Nanobody design against an alpha-D-phosphohexomutase C-terminal domain-containing protein from Gammaproteobacteria

Target sequence: MIPGSIADLLANFPTSVATPEIHVAVKDSEKFSLIETLLETADFEDATLTTIDGLRVDFADGWGLVRASNTEPALTLRFEADSDESLENIKSAFRELLQEVKSDLNFE

Starting nanobody, numbered sequentially along the chain: QVQLQESGGGLVQAGGSLRLSCAASGSISDTDLAGWYRQAPGKQREFVAISVSGSKLYAGSVKGRFTISRDNAKNTVYLQMNSLEPEDTAVYYCNVLKNYEDYWGQGTQVTVSA

Modelled complex:
């Protein structure tokens, strides 16, 4: 079943805000072990975790992703949320997670 | 501006329990990040627990023993602390991230005796 007009379909898509890809420099020799430790540490109760390629956490109002970069000695992060305020809250939760694993990890 | 006031700290023997409360002077929404941090003498403040959008994350040292919860109708955040150990001795601080600003309480002392 196709809804009314194409414009009606597009008008019903939710709006969201997202970060660009964020890079956190780490030693290349550490990047995969850091991901493994993040997977062991990330016990977000009542969120959906997907661990196929790094760690994705889906919250009620957005999601965050951290993974090892294929091309750089870095972790990469991406965030998306329903609002700028939700985005900052999800980013703050990931900062806490990263710092639990290694205290000097941070990002804007 | 939000003001936070912690209560429920005190002296307890190892193995005991305490429930901390953090009352906020303004409304907090389901999506505001709320959390607990602690600082022992001579140490840096450390993460204990956060609640964000119905989800919760705990520091490894407290998993299974501490539970964060909140009652947004009362603008209150709780930390239930079970199976307390002397190493949990610290000043416990409530934190709320609202409108892109961090708000902190004054702290409440928790002392766990052997």

Every structure and every verdict on binding here is a computed prediction, not an experimental measurement.

Design 1. What happens when the starting binder, the first incumbent, changes from S to P at position 53 in CDR2? Result: The design is far inferior by the score. Binder S53 hydrogen-bonds to target D61, whereas the proline variant has no reliably modelled placement. Proline lacks a hydroxyl and constrains the backbone, and either could be responsible.

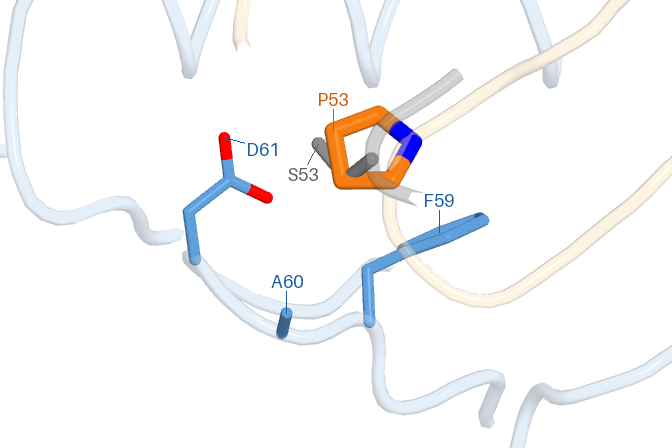
S to P at position 53, laid onto the incumbent's pose near target F59, A60 and D61, with the old side chain gray, the new one orange and target residues blue. Each close-up shows one of several predicted models, with close polar atoms joined by dashes; the text goes by what most predictions agree on, which may be fewer bonds.

Design 2. How does L to E at position 57 in CDR2 fare? Result: By the score, it falls far below the incumbent. The leucine rests against target F44 and L97, and with glutamate the model cannot settle on a complex. A negative charge probably suits neither this hydrophobic patch nor the acidic loop beside it.

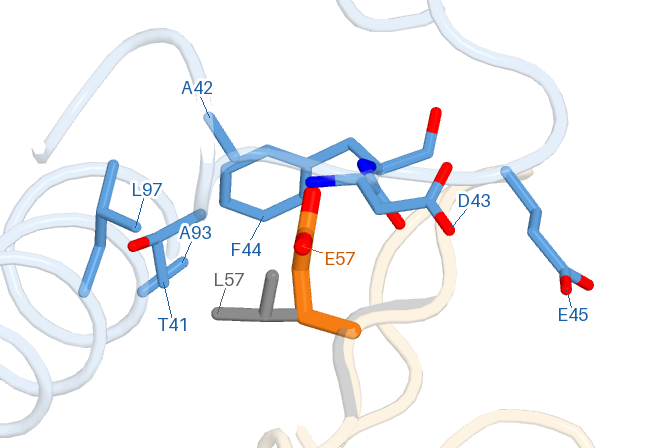
L to E at position 57, overlaid on the incumbent's pose near target F44, A93 and L97.

Design 3. What follows from combining L to G at position 33 in CDR1, S to T at position 55 in CDR2, and L to I at position 97 in CDR3? Result: The combination is far inferior by the score, and its placement is uncertain. In the incumbent, binder L33 lies against target N89, S92 and A93, binder L97 meets N89, and binder S55 contacts target F59 and the D46 backbone. Glycine removes a side chain and the other changes add branching near the backbone, but none can be blamed individually.

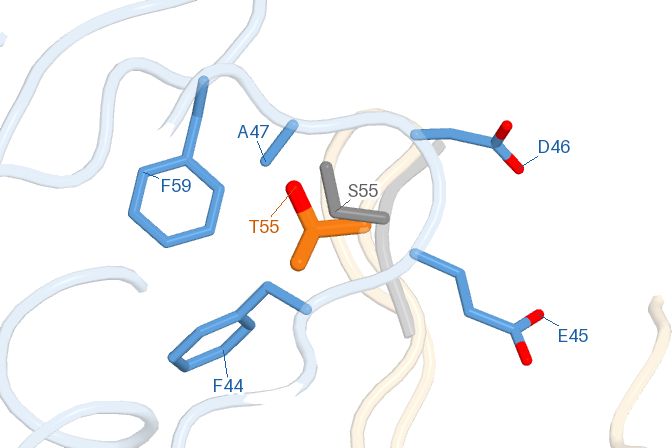
S to T at position 55, overlaid on the incumbent's pose near target D46, A47 and F59.

Design 4. What is the effect of S to H at position 53? Result: The score marks it as far inferior. The incumbent's serine bonds to target D61, while histidine yields no dependable binding geometry. Histidine can also form hydrogen bonds, so its bulk is the likelier problem.

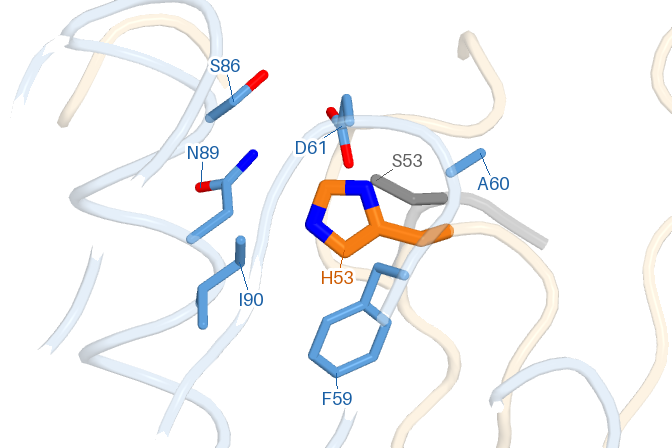
S to H at position 53, with target F59, D61, S86 and N89.

Design 5. How does the binder respond to D to N at position 32 in CDR1, together with L to R at position 97 and Y to K at position 100 in CDR3? Result: This design is superior by the score and becomes the incumbent, carrying all three changes forward. Binder D32 places a negative charge near target E85, and N32 replaces that repulsion with a hydrogen bond. Binder R97 trades packing on target N89 for a hydrogen bond to S92. Binder K100 gives up the tyrosine's contacts with target E85 and E88 but forms a salt bridge with D84. Some packing by binder L33 and I50 is lost. A more positive binder plausibly suits this acidic surface, though the credit belongs to the set.

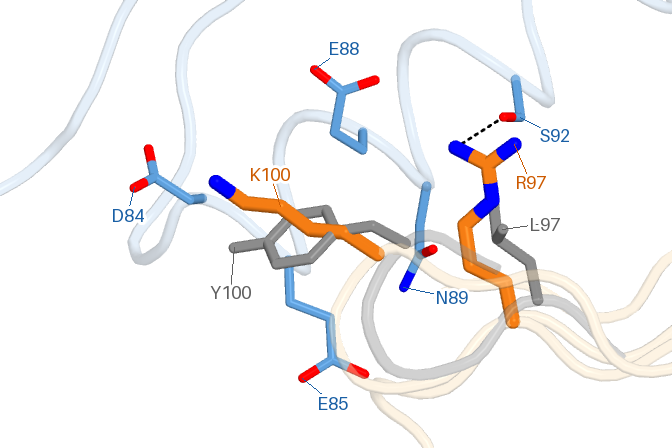
Y to K at position 100 and L to R at position 97, with target D84, E85, E88, N89 and S92.

Design 6. Where does S to A at position 55 rank? Result: Superior by the score, it takes over as the incumbent. The serine's hydrogen bonds to the backbone of target E45 and D46 disappear, while alanine keeps the contact with target F59 and adds A47. Binder K56 also gains a salt bridge to target D46, and binder V52 reaches target I90. A small nonpolar group seems to fit this spot well enough to outweigh the lost bonds.

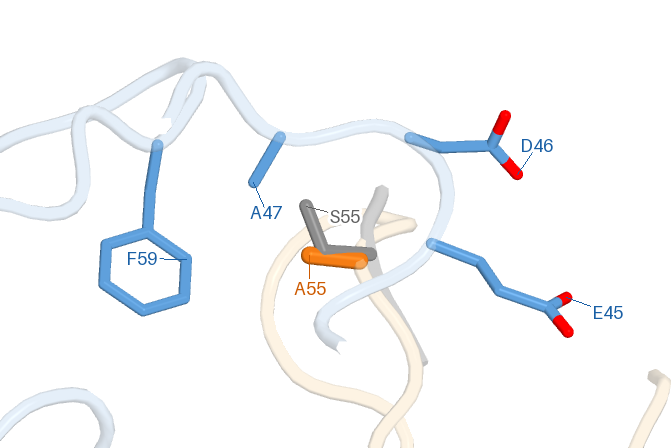
S to A at position 55, with target E45, D46, A47 and F59.

Design 7. What does V to L at position 52 in CDR2 do? Result: The change is inferior by the score. Valine sits among target F59, N89, I90 and A93, and leucine keeps all but A93. Binder T31 and N32 gain contacts, but the salt bridge from binder K56 to target D46 is lost. The longer side chain may shift how the binder sits.

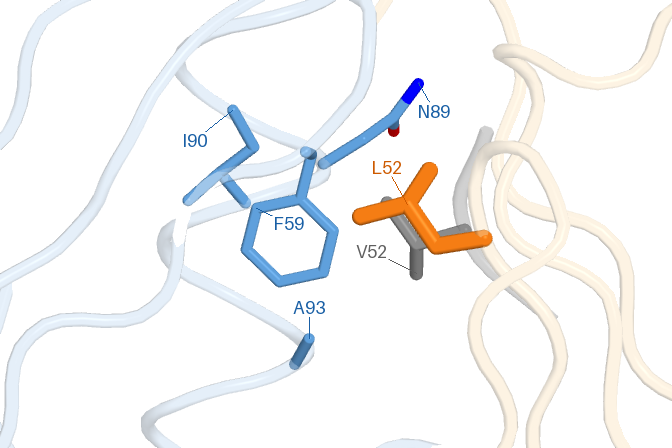
V to L at position 52, with target F59, N89, I90 and A93.

Design 8. How does R to N at position 97 compare with the incumbent? Result: By the score, it is inferior. In the incumbent, arginine hydrogen-bonds to target N89, S92 and the E88 backbone, whereas asparagine only grazes E85 and N89. The salt bridge from binder K100 to target D84 also goes. Asparagine is probably too short to reach the same partners on this helix.

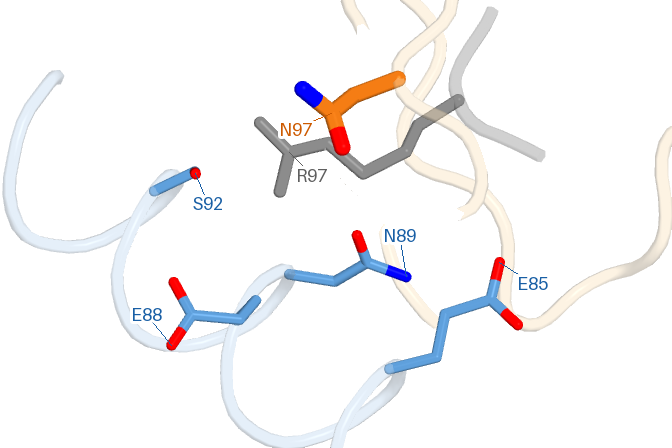
R to N at position 97, with target E85, E88, N89 and S92.

Design 9. What comes of K to N at position 56 in CDR2? Result: The score puts this design far below the incumbent. Both residues make a backbone-to-backbone hydrogen bond with target E45, but only lysine forms a salt bridge with D46. Several contacts elsewhere shift too. The loss suggests that a long, positive side chain matters beside this acidic loop.

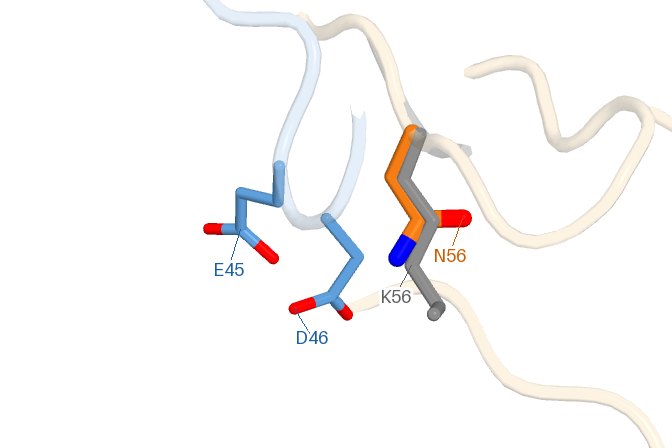
K to N at position 56, with target E45 and D46.

Design 10. What happens with I to S at position 50 in CDR2? Result: Serine is inferior by the score. Isoleucine only brushes target A93 and E96, and serine adds a hydrogen bond to E96. However, binder V52 loses target I90, and binder K63 loses a salt bridge to target D43. The isoleucine may support its neighbors in a way that the new bond cannot replace.

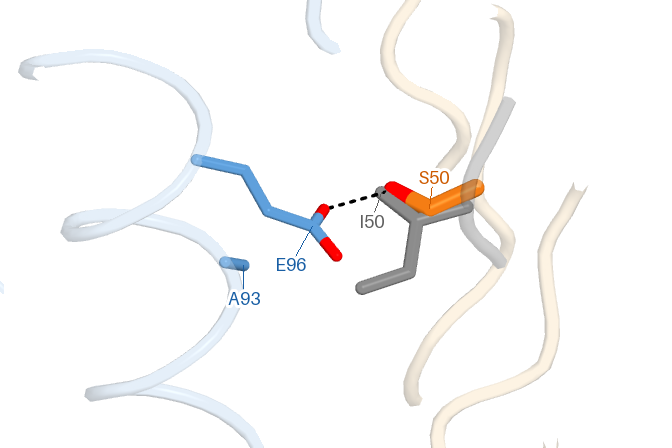
I to S at position 50, with target A93 and E96.

Design 11. How does A to N at position 59 in CDR2 fare? Result: It is far superior by the score and is kept as the new incumbent. Old and new residues alike make only glancing contact with target E100, so direct contacts do not explain the gain. Elsewhere, binder T31 and N32 gain hydrogen bonds to target N89 and E85, and binder I50 settles against target E96, while a few other contacts lapse. The benefit may be indirect.

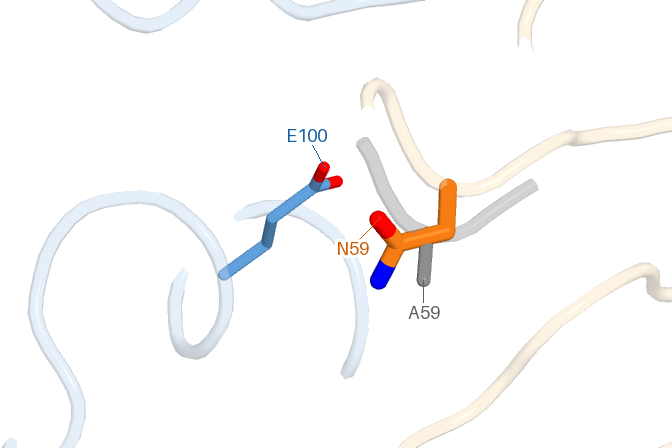
A to N at position 59, with target E100.

Design 12. What is the effect of G to F at position 54 in CDR2? Result: By the score, phenylalanine is far inferior. Like glycine, it scarcely reaches target D46, so the ring adds no useful packing. Meanwhile, binder S53 loses its backbone bond with target A60, binder A55 leaves target A47, and binder K56 stops packing against target E45. The bulky residue probably disturbs the loop.

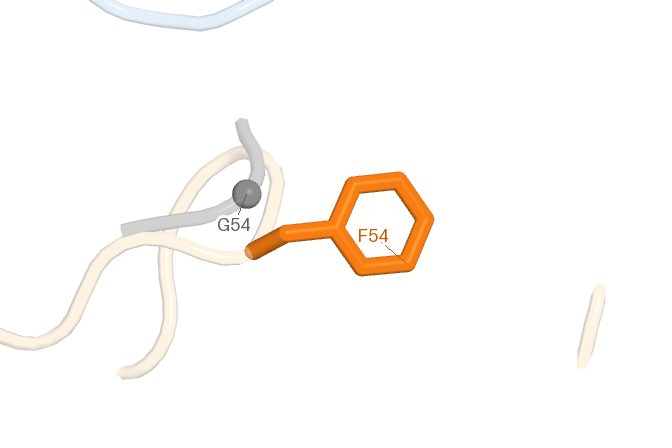
G to F at position 54, with no target residue close enough to be drawn.

Design 13. Where does K to T at position 56 rank? Result: The design is far inferior by the score. Threonine preserves the backbone bond with target E45 but loses lysine's packing on E45 and its salt bridge with D46. As with asparagine, a short, neutral side chain appears to be a poor match for these acidic residues.

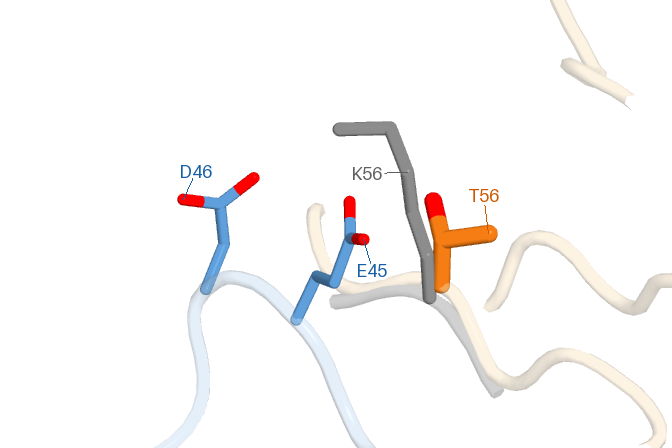
K to T at position 56, with target E45 and D46.

Design 14. What follows from L to P at position 33, V to I at position 52, and Y to F at position 58 in CDR2? Result: The design is about level by the score, and the incumbent stays. Binder P33 still contacts target N89, and binder I52 keeps N89 but loses target F59. Binder F58 retains the backbone bond with target D43 and the packing on D43 and E45, losing the hydroxyl's bond to E45. Elsewhere, binder K56 loses its salt bridge while binder R97 and N99 gain hydrogen bonds, so gains and losses may cancel.

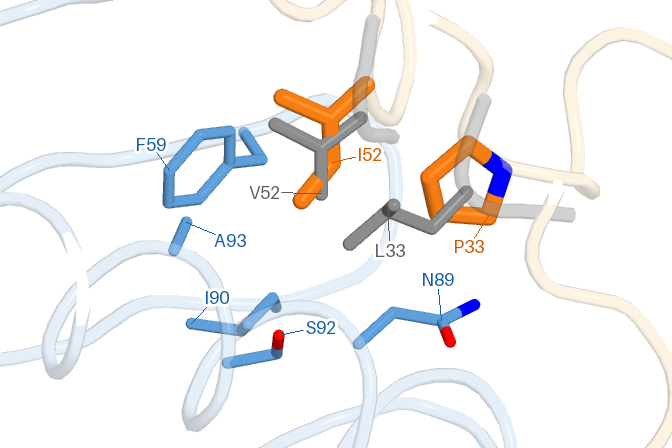
V to I at position 52 and L to P at position 33, with target F59, N89, I90, S92 and A93.

Design 15. What does K to R at position 56 do? Result: The score is essentially unchanged, so lysine remains. Arginine keeps the backbone bond and packing with target E45 and the salt bridge with D46, and it adds a salt bridge with E45. Either long, positive residue seems to serve, with no clear reward for the extra bridge.

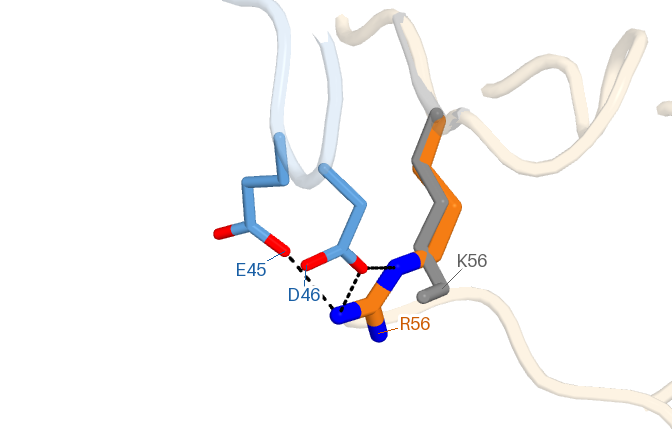
K to R at position 56, with target E45 and D46.

Design 16. How does S to V at position 53 compare with the incumbent? Result: Valine is inferior by the score. The serine contacts target F59 and hydrogen-bonds to D61 and, through its backbone, to A60. Valine lies against target F59, D61 and S86 but makes neither bond. Together with proline and histidine, this suggests that the site prefers a side chain both small and polar.

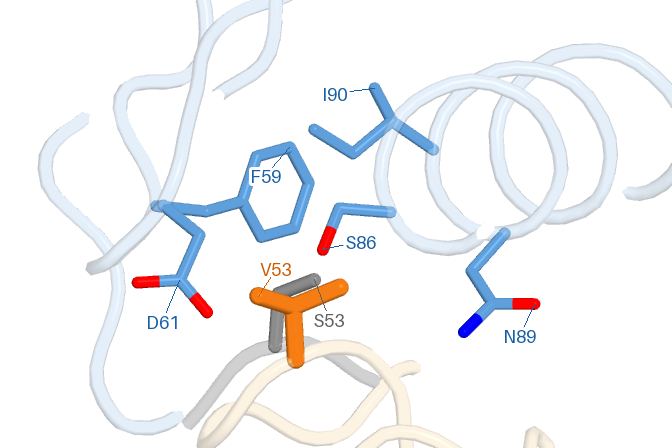
S to V at position 53, with target F59, D61 and S86.

Design 17. What comes of G to N at position 54? Result: It roughly ties by the score and is not carried forward. Where glycine hardly meets target D46, asparagine hydrogen-bonds to the backbone of target D46 and A60 and packs against A60. Binder S53 loses its own backbone bond with A60, which may offset the gain. The position evidently tolerates a modest polar side chain better than an aromatic ring.

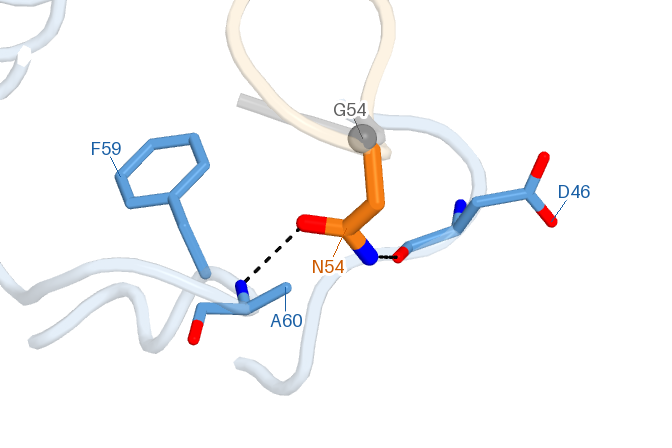
G to N at position 54, with target D46, F59 and A60.

Design 18. How does the binder respond to V to L at position 52, R to L at position 97, and K to Y at position 100? Result: By the score, the trio is far inferior. Binder L52 adds target I90 to its contacts, and binder L97 exchanges the hydrogen bond to target S92 for packing on E88 and N89. Binder Y100 spreads over target D84, E85 and E88, where lysine meets only E88. Binder S53 and A55, however, lose contacts with target F59, A60 and A47. Removing two positive charges may contribute, but leucine at 52 is already inferior alone, and the causes cannot be separated.

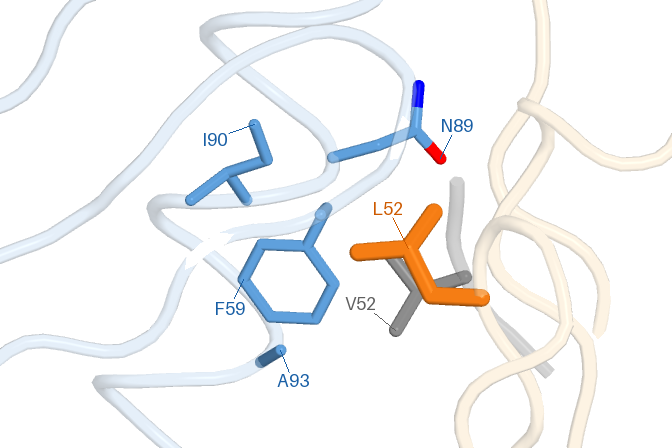
V to L at position 52, with target F59, N89, I90 and A93.

The best overall is design 11, which has a confidently predicted interface and is far superior to the starting binder by the score. It carries D to N at position 32, S to A at position 55, A to N at position 59, L to R at position 97, and Y to K at position 100.

Its sequence: QVQLQESGGGLVQAGGSLRLSCAASGSISDTNLAGWYRQAPGKQREFVAISVSGAKLYNGSVKGRFTISRDNAKNTVYLQMNSLEPEDTAVYYCNVRKNKEDYWGQGTQVTVSA

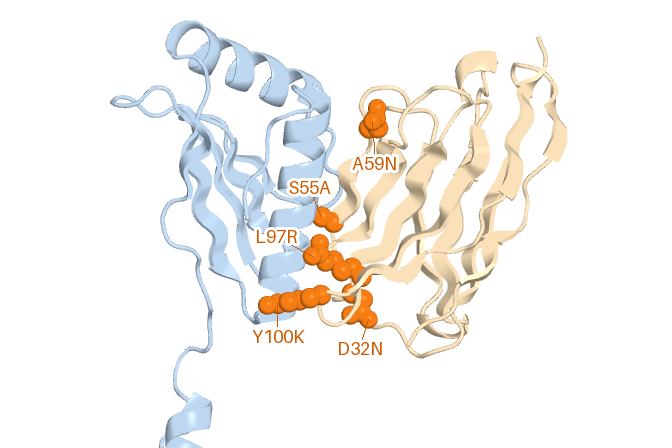
The whole final complex, with the target pale blue, the binder pale orange and the side chains that differ from the start as orange spheres.

The predictions favor a binder whose CDR2 lies along the target's acidic D43 to D46 loop and the region around F59. There they favor binder serine at 53 for bonding to target D61, alanine at 55 against target A47 and F59, and lysine or arginine at 56 beside target E45 and D46. Leucine at binder 57 covers target F44, and an aromatic residue at 58 rests on target D43 and E45. Valine at 52 and isoleucine at 50 outperform the replacements tested singly. Asparagine at binder 59 is strongly favored, for reasons its contacts leave unclear.

Along the target helix from E85 to E100, the predictions favor binder N32, R97 and K100 as a set, with separate support for arginine over asparagine at 97. Binder framework residues Y37 and F47 also meet target E96 in the model, though neither is varied. The predictions disfavor proline, histidine or valine at binder 53, phenylalanine at 54, short neutral residues at 56 and glutamate at 57. Added contacts alone do not reliably improve predicted binding, particularly when they come at the expense of the existing CDR2 fit.